Q: The target is a RAWUL domain-containing protein: MRVHLSSLLQVSICLECNSSKLRGLKRKWIRCSAQATVLHLKKFIAKKLNLTSFNELDILCNEEILGKDHTLKFVVVTRWRFKKSPLLLHYRPKMDLL

The starting antibody Fv, numbered sequentially along its heavy chain (HC) and light chain (LC), is: VH: QVQLQESGPGLVKPSETLSLTCTVSGFSMSNVILSWIRQPPGKGLEWIGYIYSDGFTSFHSPLKSRVTISVDTSKNQFSLKLSSVTAADTAVYYCAKDELKLSSSGKYIAAIVYWGQGTLVTVSS VL: DIQMTQSPSSLSASVGDRVTITCRASENIDNYLAWYQQKQGKAPKLLLYAADNLEDGVPSRFSGSGSGTDYTLTISSLQPEDFATYFCQHDYDYTRTFGQGTKLEIK

Backbone model:
Amino acid sequence: MRVHLSSLLQVSICLECNSSKLRGLKRKWIRCSAQATVLHLKKFIAKKLNLTSFNELDILCNEEILGKDHTLKFVVVTRWRFKKSPLLLHYRPKMDLL
Amino acid sequence: QVQLQESGPGLVKPSETLSLTCTVSGFSMSNVILSWIRQPPGKGLEWIGYIYSDGFTSFHSPLKSRVTISVDTSKNQFSLKLSSVTAADTAVYYCAKDELKLSSSGKYIAAIVYWGQGTLVTVSS
Amino acid sequence: DIQMTQSPSSLSASVGDRVTITCRASENIDNYLAWYQQKQGKAPKLLLYAADNLEDGVPSRFSGSGSGTDYTLTISSLQPEDFATYFCQHDYDYTRTFGQGTKLEIK
């Protein structure tokens, strides 16, 4: 998924699977709008993997679960600002804590 | 319109805890970085720390053991507590909000854009 | 924490002068550097971010340069409203430190 009208509004990300219960994405390197939210990524992954619900996913950066309303710009500034590689995110099934 | 306003006691006794609240309006409390900064009278600025909207914090190292910053999104407030104060903690205290910026070289950064008016807190017997 | 040292601590200048203020970091801050202006009795105002990016609404006579540990704020033709105290501030490695300030006074 690529939007090329303005590279200043884009974030390059890598989406890796962090669970044996889900398959990896065919293309894990994507460019997204910096205004895209974690919720938008959950919906994207669910669609690509033919999942019943995106609400069953967690997305993580640096082993922390990200809030659904965080934009990729916010995630980069708060978790990835000093890294030179694309933003690395993991996805996994949401787990109940008991 | 983004607004920030500090409130709290203007006088605090030595060894006690300085406690301030910043009330905010004109923006969503999601995706924000909020800071406390102080300035002793006639002196320079000292960053105290910031808090992300999800509760993550970072502090100026010399103050870290005495500082707590917290956020209450339901009240549009965030707060500062500084324990065990001395006369050296007398200052104007500012709350502030970042904007998230993209630089011309492609870096995403945060920069403090919006400041409260500041409130003087005096530490005196 | 990274220390920020400004030079000079104060200076006097006339309207129309070119003014240069420097800021040195104790270690590489990779252009994570902002400049602030503070007028007497007021909160600071952002001038530049990421070393050389001008904040919206700031006059183009303000410019920034530098890299690594050494950074410069330049005012190309000083105006009456530019008499203030100027601070640099790094935002590297998730901490922030202000320089001690430079007071710019009318000559």

A: All structures and binding effects here are computed rather than measured, so they may be mistaken.

Q: What happens with HC Y to R at position 50, L to P at position 100 and L to G at position 102?

A: Predicted affinity decreases, so the starting design remains the reference, the best so far. HC L100 rests against target K73, F74 and V77, HC L102 meets target L8, and HC Y50 grazes target R81. The variant cannot be placed reliably, but losing both leucines plausibly removes hydrophobic contact.

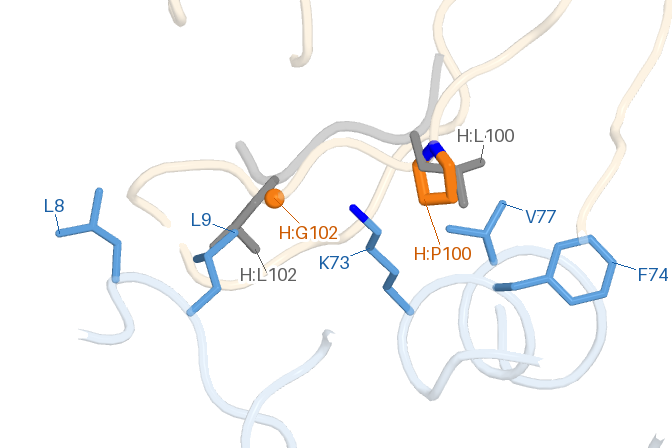
HC L to P at position 100 and L to G at position 102 near target L8, K73, F74 and V77, with old side chains gray, new ones orange and target residues blue. Only one of the repeated predictions is pictured each time, with dashes for its possible hydrogen bonds; some don't hold up in repeat predictions, and the text doesn't count them.

Q: What about HC K to R at position 107 and A to P at position 110, with LC D to G at position 93?

A: This variant comes out ahead in the prediction and becomes the reference. HC P110 nestles against target V77 and R81, which alanine only skims, and LC G93 makes a backbone hydrogen bond to R81. These gains may outweigh placing HC R107 near the similarly positive target K84, though no swap is isolated.

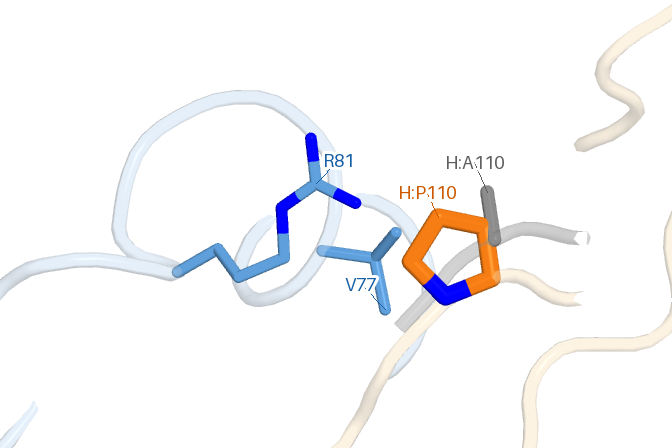
HC A to P at position 110, beside target V77 and R81.

Q: And HC S to A at position 53, L to V at position 102 and Y to D at position 108?

A: They are expected to hurt badly. HC S53 and L102 make only marginal contact, while HC Y108 lies against target A34 and K73. The new pose is uncertain, but a short, charged aspartate probably cannot cover that patch as a ring does.

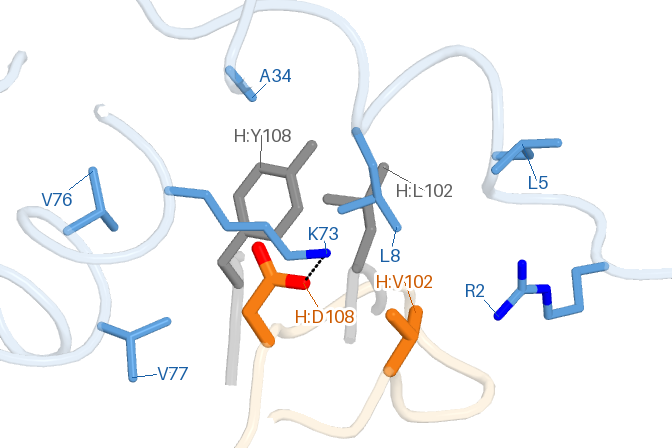
HC Y to D at position 108 and L to V at position 102, near target L8, A34 and K73.

Q: How about HC Y to Q at position 52 and Y to H at position 108, with LC Y to N at position 92?

A: Predicted affinity decreases sharply. HC Q52 trades contact with target T78 for a hydrogen bond to R79, HC H108 loses target A34, and LC N92 only brushes target F82. The binder shifts, and its new hydrogen bonds apparently cannot replace the tyrosines' packing.

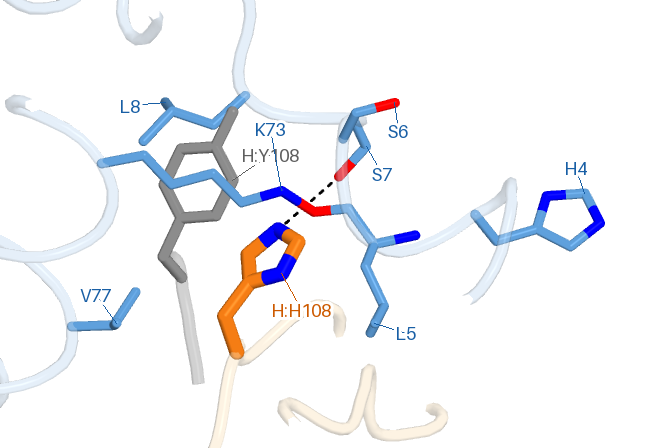
HC Y to H at position 108, near target K73 and V77.

Q: What of HC Y to T at position 108, with LC Y to R at position 32 and D to N at position 56?

A: The set is computed to be very unfavorable, with no dependable pose. It removes the HC ring on target A34 and K73, and the LC ring on target R81 and F82. The incoming arginine might also repel R81. LC D56 has no lasting contact to lose.

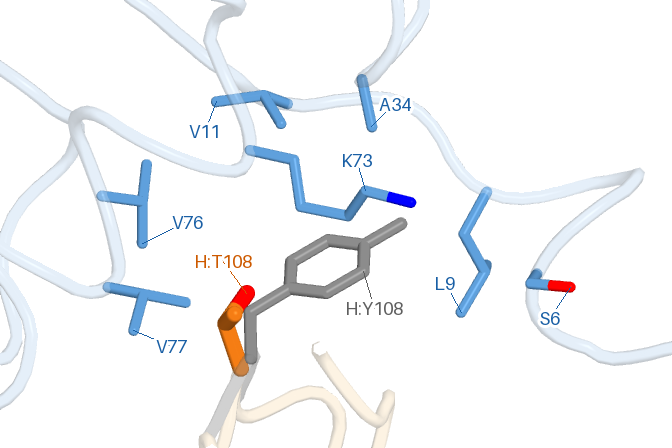
HC Y to T at position 108, overlaid on the reference pose near target A34 and K73.

Q: Suppose the swaps are HC L to F at position 102 and R to W at position 107, with LC Y to T at position 32?

A: That variant falls far behind in the prediction. LC Y32 hydrogen-bonds to the backbone of target R81, whereas HC L102 merely grazes target L9 and HC R107 sits near target K84. Without a trustworthy new pose, the cause is unclear.

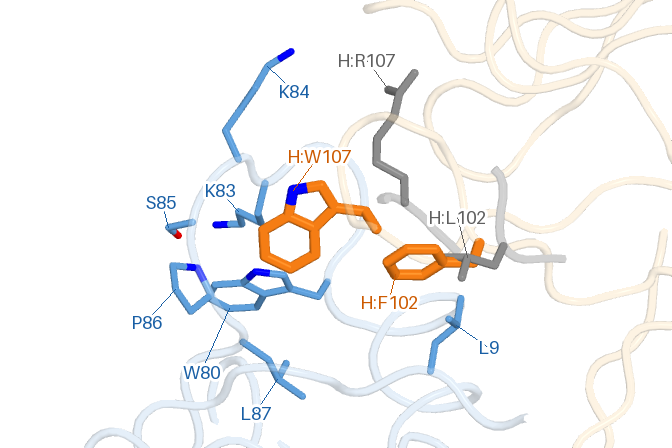
HC R to W at position 107 and L to F at position 102, near target L9, W80 and K84.

Q: How do HC Y to S at position 52 and I to V at position 109 fare with LC D to E at position 91?

A: Together they are predicted to be harmful. HC S52 keeps target F74 but loses T78, and HC V109 stays peripheral. LC E91 has a backbone hydrogen bond to target R81 in place of aspartate's salt bridge. Either lost contact could matter.

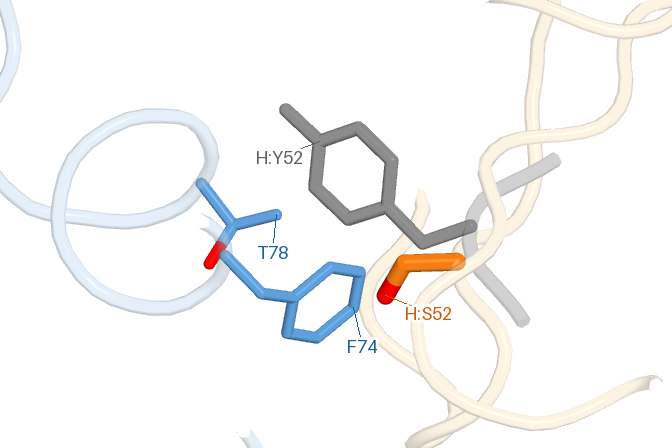
HC Y to S at position 52, beside target F74 and T78.

Q: And HC V to W at position 32 and P to E at position 110, with LC Y to I at position 92?

A: Predicted affinity decreases greatly, and the pose is unresolved. Glutamate puts charge where HC P110 meets the hydrophobic target V77, and LC position 92 loses the ring that contacts target F82. Tryptophan may also crowd the spot where HC V32 skims target F74.

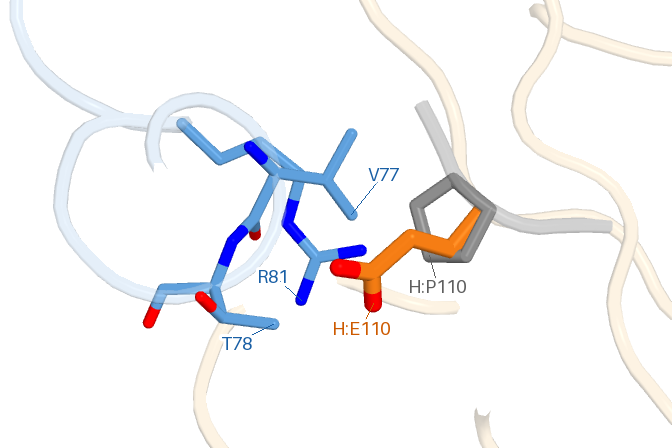
HC P to E at position 110, overlaid on the reference pose near target V77 and R81.

Q: What comes of HC N to D at position 31, L to N at position 100 and Y to V at position 108?

A: They are expected to hurt considerably. HC N31 hydrogen-bonds to the backbone of target D69 and T71, and aspartate lacks its amide donor. The other swaps probably weaken packing around target K73, although the new contacts cannot be assigned.

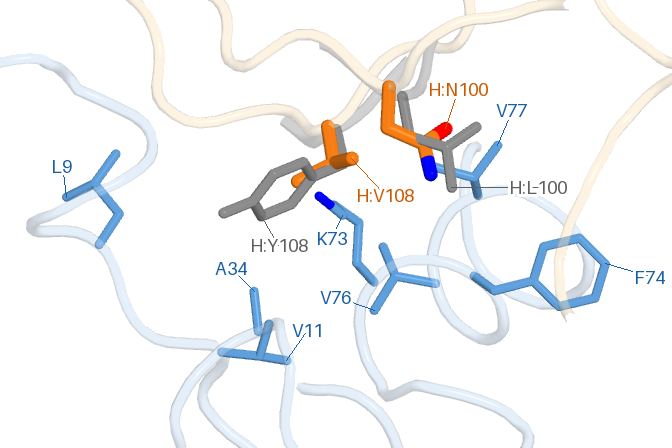
HC Y to V at position 108 and L to N at position 100, overlaid on the reference pose near target A34, K73 and F74.

Q: What about HC I to V at position 33 and L to F at position 100, with LC D to N at position 91?

A: This is computed to be strongly unfavorable, and no clear pose emerges. Neutral LC N91 cannot keep the salt bridge to target R81, and phenylalanine may not fit where HC L100 meets target K73, F74 and V77. HC I33 has only glancing contacts.

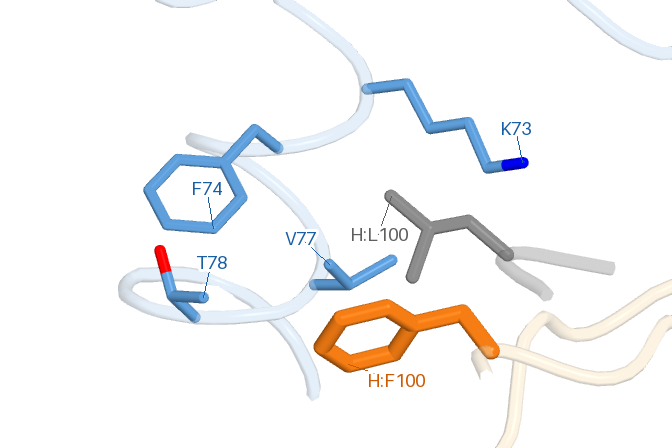
HC L to F at position 100, beside target K73, F74 and V77.

Q: And HC L to F at position 102 and Y to F at position 108, with LC Y to S at position 32?

A: Predicted affinity increases, making this the reference. Both phenylalanines reach target L9, a suitable hydrophobic partner, and HC F108 keeps target A34 and K73. LC S32 gives up ring packing but hydrogen-bonds to target R81, so tyrosine appears dispensable there in this combination.

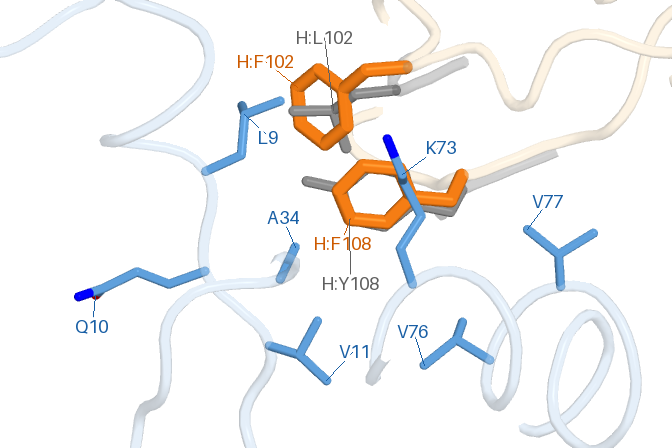
HC Y to F at position 108 and L to F at position 102, near target L9, A34 and K73.

Q: How about HC Y to L at position 52, F to Y at position 102 and F to S at position 108?

A: The prediction puts them far behind. HC L52 still contacts target F74 and T78, but HC Y102 leaves target L9 for K73, and HC S108 loses both L9 and A34. Uncovering that hydrophobic patch is a plausible cost.

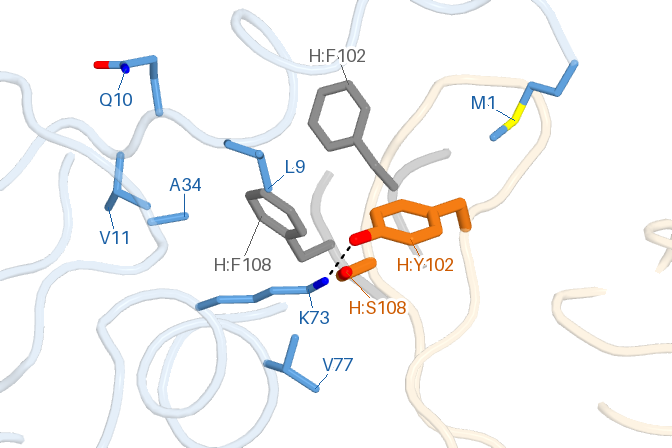
HC F to S at position 108 and F to Y at position 102, near target L9, A34 and K73.

Q: What happens with HC F to I at position 102, F to Y at position 108 and I to V at position 109?

A: Predicted affinity is about unchanged, and the reference stays. Neither HC I102 nor Y108 holds target L9, but the tyrosine adds target V76 and a hydrogen bond to the backbone of Q10, perhaps compensating. HC V109 retains target R81.

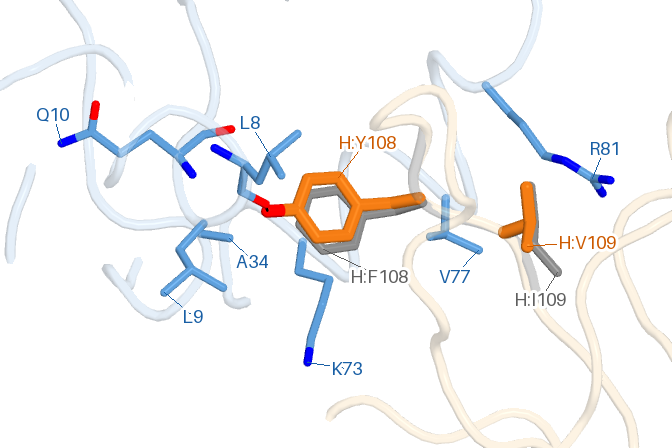
HC F to Y at position 108 and I to V at position 109, near target Q10, K73 and R81.

Q: What of HC Y to H at position 52, with LC S to Q at position 32 and Y to T at position 92?

A: These are predicted to be very harmful. HC H52 loses target F74, LC Q32 exchanges the hydrogen bond to target R81 for contact with F82, and LC T92 scarcely reaches F82. The binder moves, possibly because the smaller replacements for tyrosine anchor it poorly.

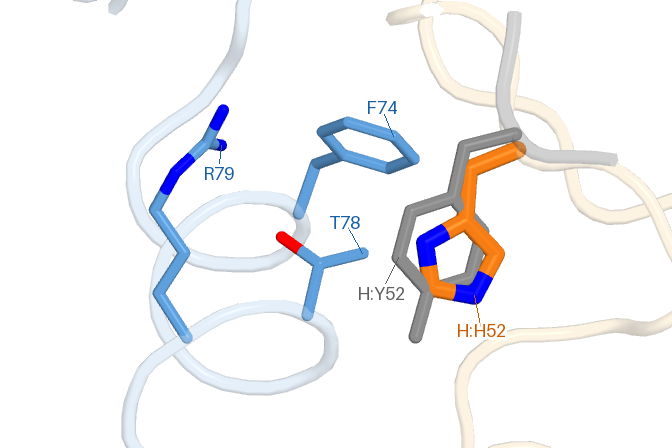
HC Y to H at position 52, beside target F74, T78 and R79.

Q: And HC N to D at position 31, V to A at position 32 and F to S at position 108?

A: Predicted affinity decreases steeply. The placement is uncertain, but the swaps may disrupt HC N31's bonds to the target backbone and strip HC F108's cover from target L9, A34 and K73. HC V32 has little contact to surrender.

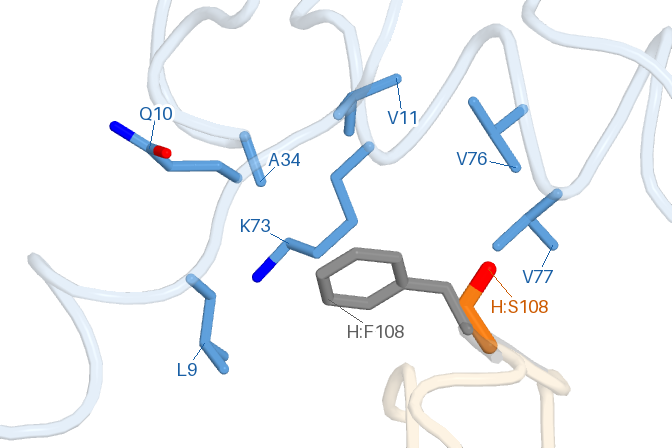
HC F to S at position 108, overlaid on the reference pose near target L9, A34 and K73.

Q: How do HC N to Q at position 31, S to M at position 53 and P to W at position 110 fare?

A: They are computed to be highly unfavorable. Each enlarges a side chain near the target: HC N31 and S53 by target F74, and HC P110 against target V77 and R81. Crowding is plausible, with no reliable pose to confirm it.

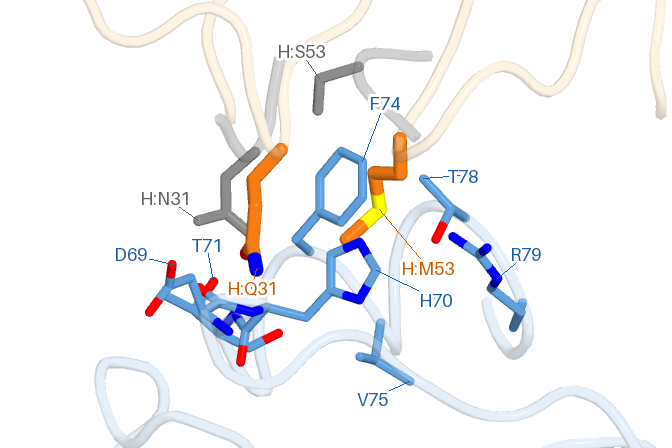
HC N to Q at position 31 and S to M at position 53, overlaid on the reference pose near target D69, T71 and F74.

Q: What about HC N to F at position 31 and Y to L at position 52, with LC S to F at position 32?

A: This combination is expected to hurt severely, and its pose is undetermined. Phenylalanine side chains cannot hydrogen-bond, which may cost HC position 31 its links to target D69 and T71, and LC position 32 its link to target R81. The ring on target F74 and T78 also goes.

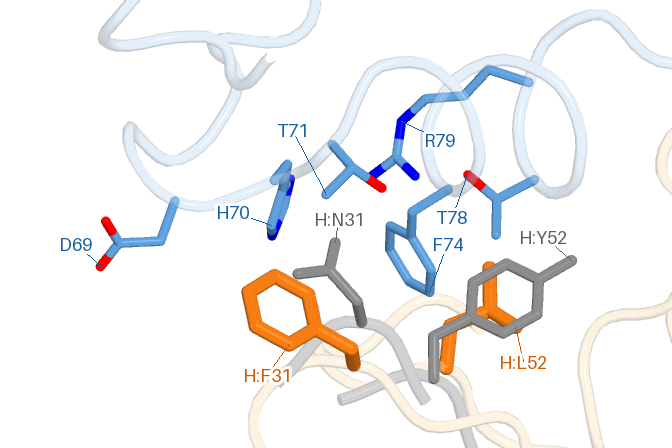
HC N to F at position 31 and Y to L at position 52, near target H70, F74 and T78.

Q: And HC F to Y at position 108 and I to V at position 109, with LC Y to E at position 94?

A: They are predicted to be helpful and join the reference. HC Y108 keeps target A34 and K73, and HC V109 keeps target R81. Yet packing against target L9 disappears, and LC E94 has no stable partner where tyrosine grazes target T78. The contacts do not explain the gain.

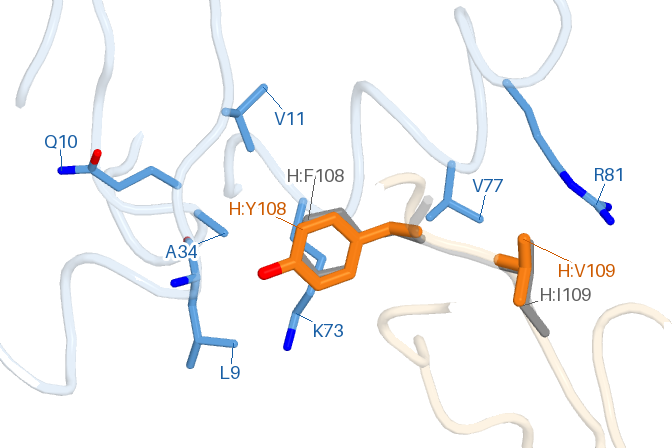
HC F to Y at position 108 and I to V at position 109, near target A34, K73 and R81.

Q: Which design is best overall?

A: That last variant, far ahead of the start in the prediction and with a confidently modelled interface: VH: QVQLQESGPGLVKPSETLSLTCTVSGFSMSNVILSWIRQPPGKGLEWIGYIYSDGFTSFHSPLKSRVTISVDTSKNQFSLKLSSVTAADTAVYYCAKDELKFSSSGRYVPAIVYWGQGTLVTVSS VL: DIQMTQSPSSLSASVGDRVTITCRASENIDNSLAWYQQKQGKAPKLLLYAADNLEDGVPSRFSGSGSGTDYTLTISSLQPEDFATYFCQHDYGETRTFGQGTKLEIK

It carries HC F102, R107, V109 and P110, and LC S32, G93 and E94. HC position 108 is back to tyrosine.

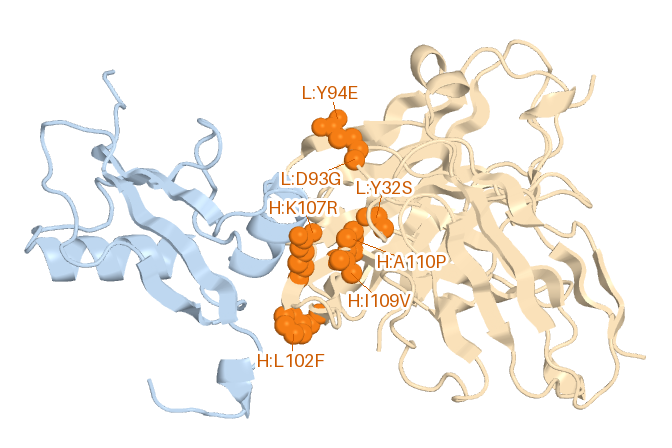
The final complex, with the target pale blue, the binder pale orange and side chains that differ from the start as orange spheres.

Q: What does this target want from a binder?

A: The predictions favor hydrophobic cover along the target's helical K73, F74, V77 and T78, from HC Y52, L100 and P110. They also favor tyrosine or phenylalanine at HC position 108 against target A34 and K73, and LC Y92 against target F82.

Around that core, they favor specific polar partners: HC N31 for the backbone of target D69 and T71, HC D54 for a salt bridge to target R79, and LC D91 plus a hydrogen-bonding residue such as LC S32 for target R81.

Because the swaps come in groups, individual effects remain inferences. Still, the predictions disfavor variants that put small or charged residues at HC position 108, enlarge HC P110, or replace HC N31, Y52 or L100, or LC D91 or Y92, even with close chemical relatives.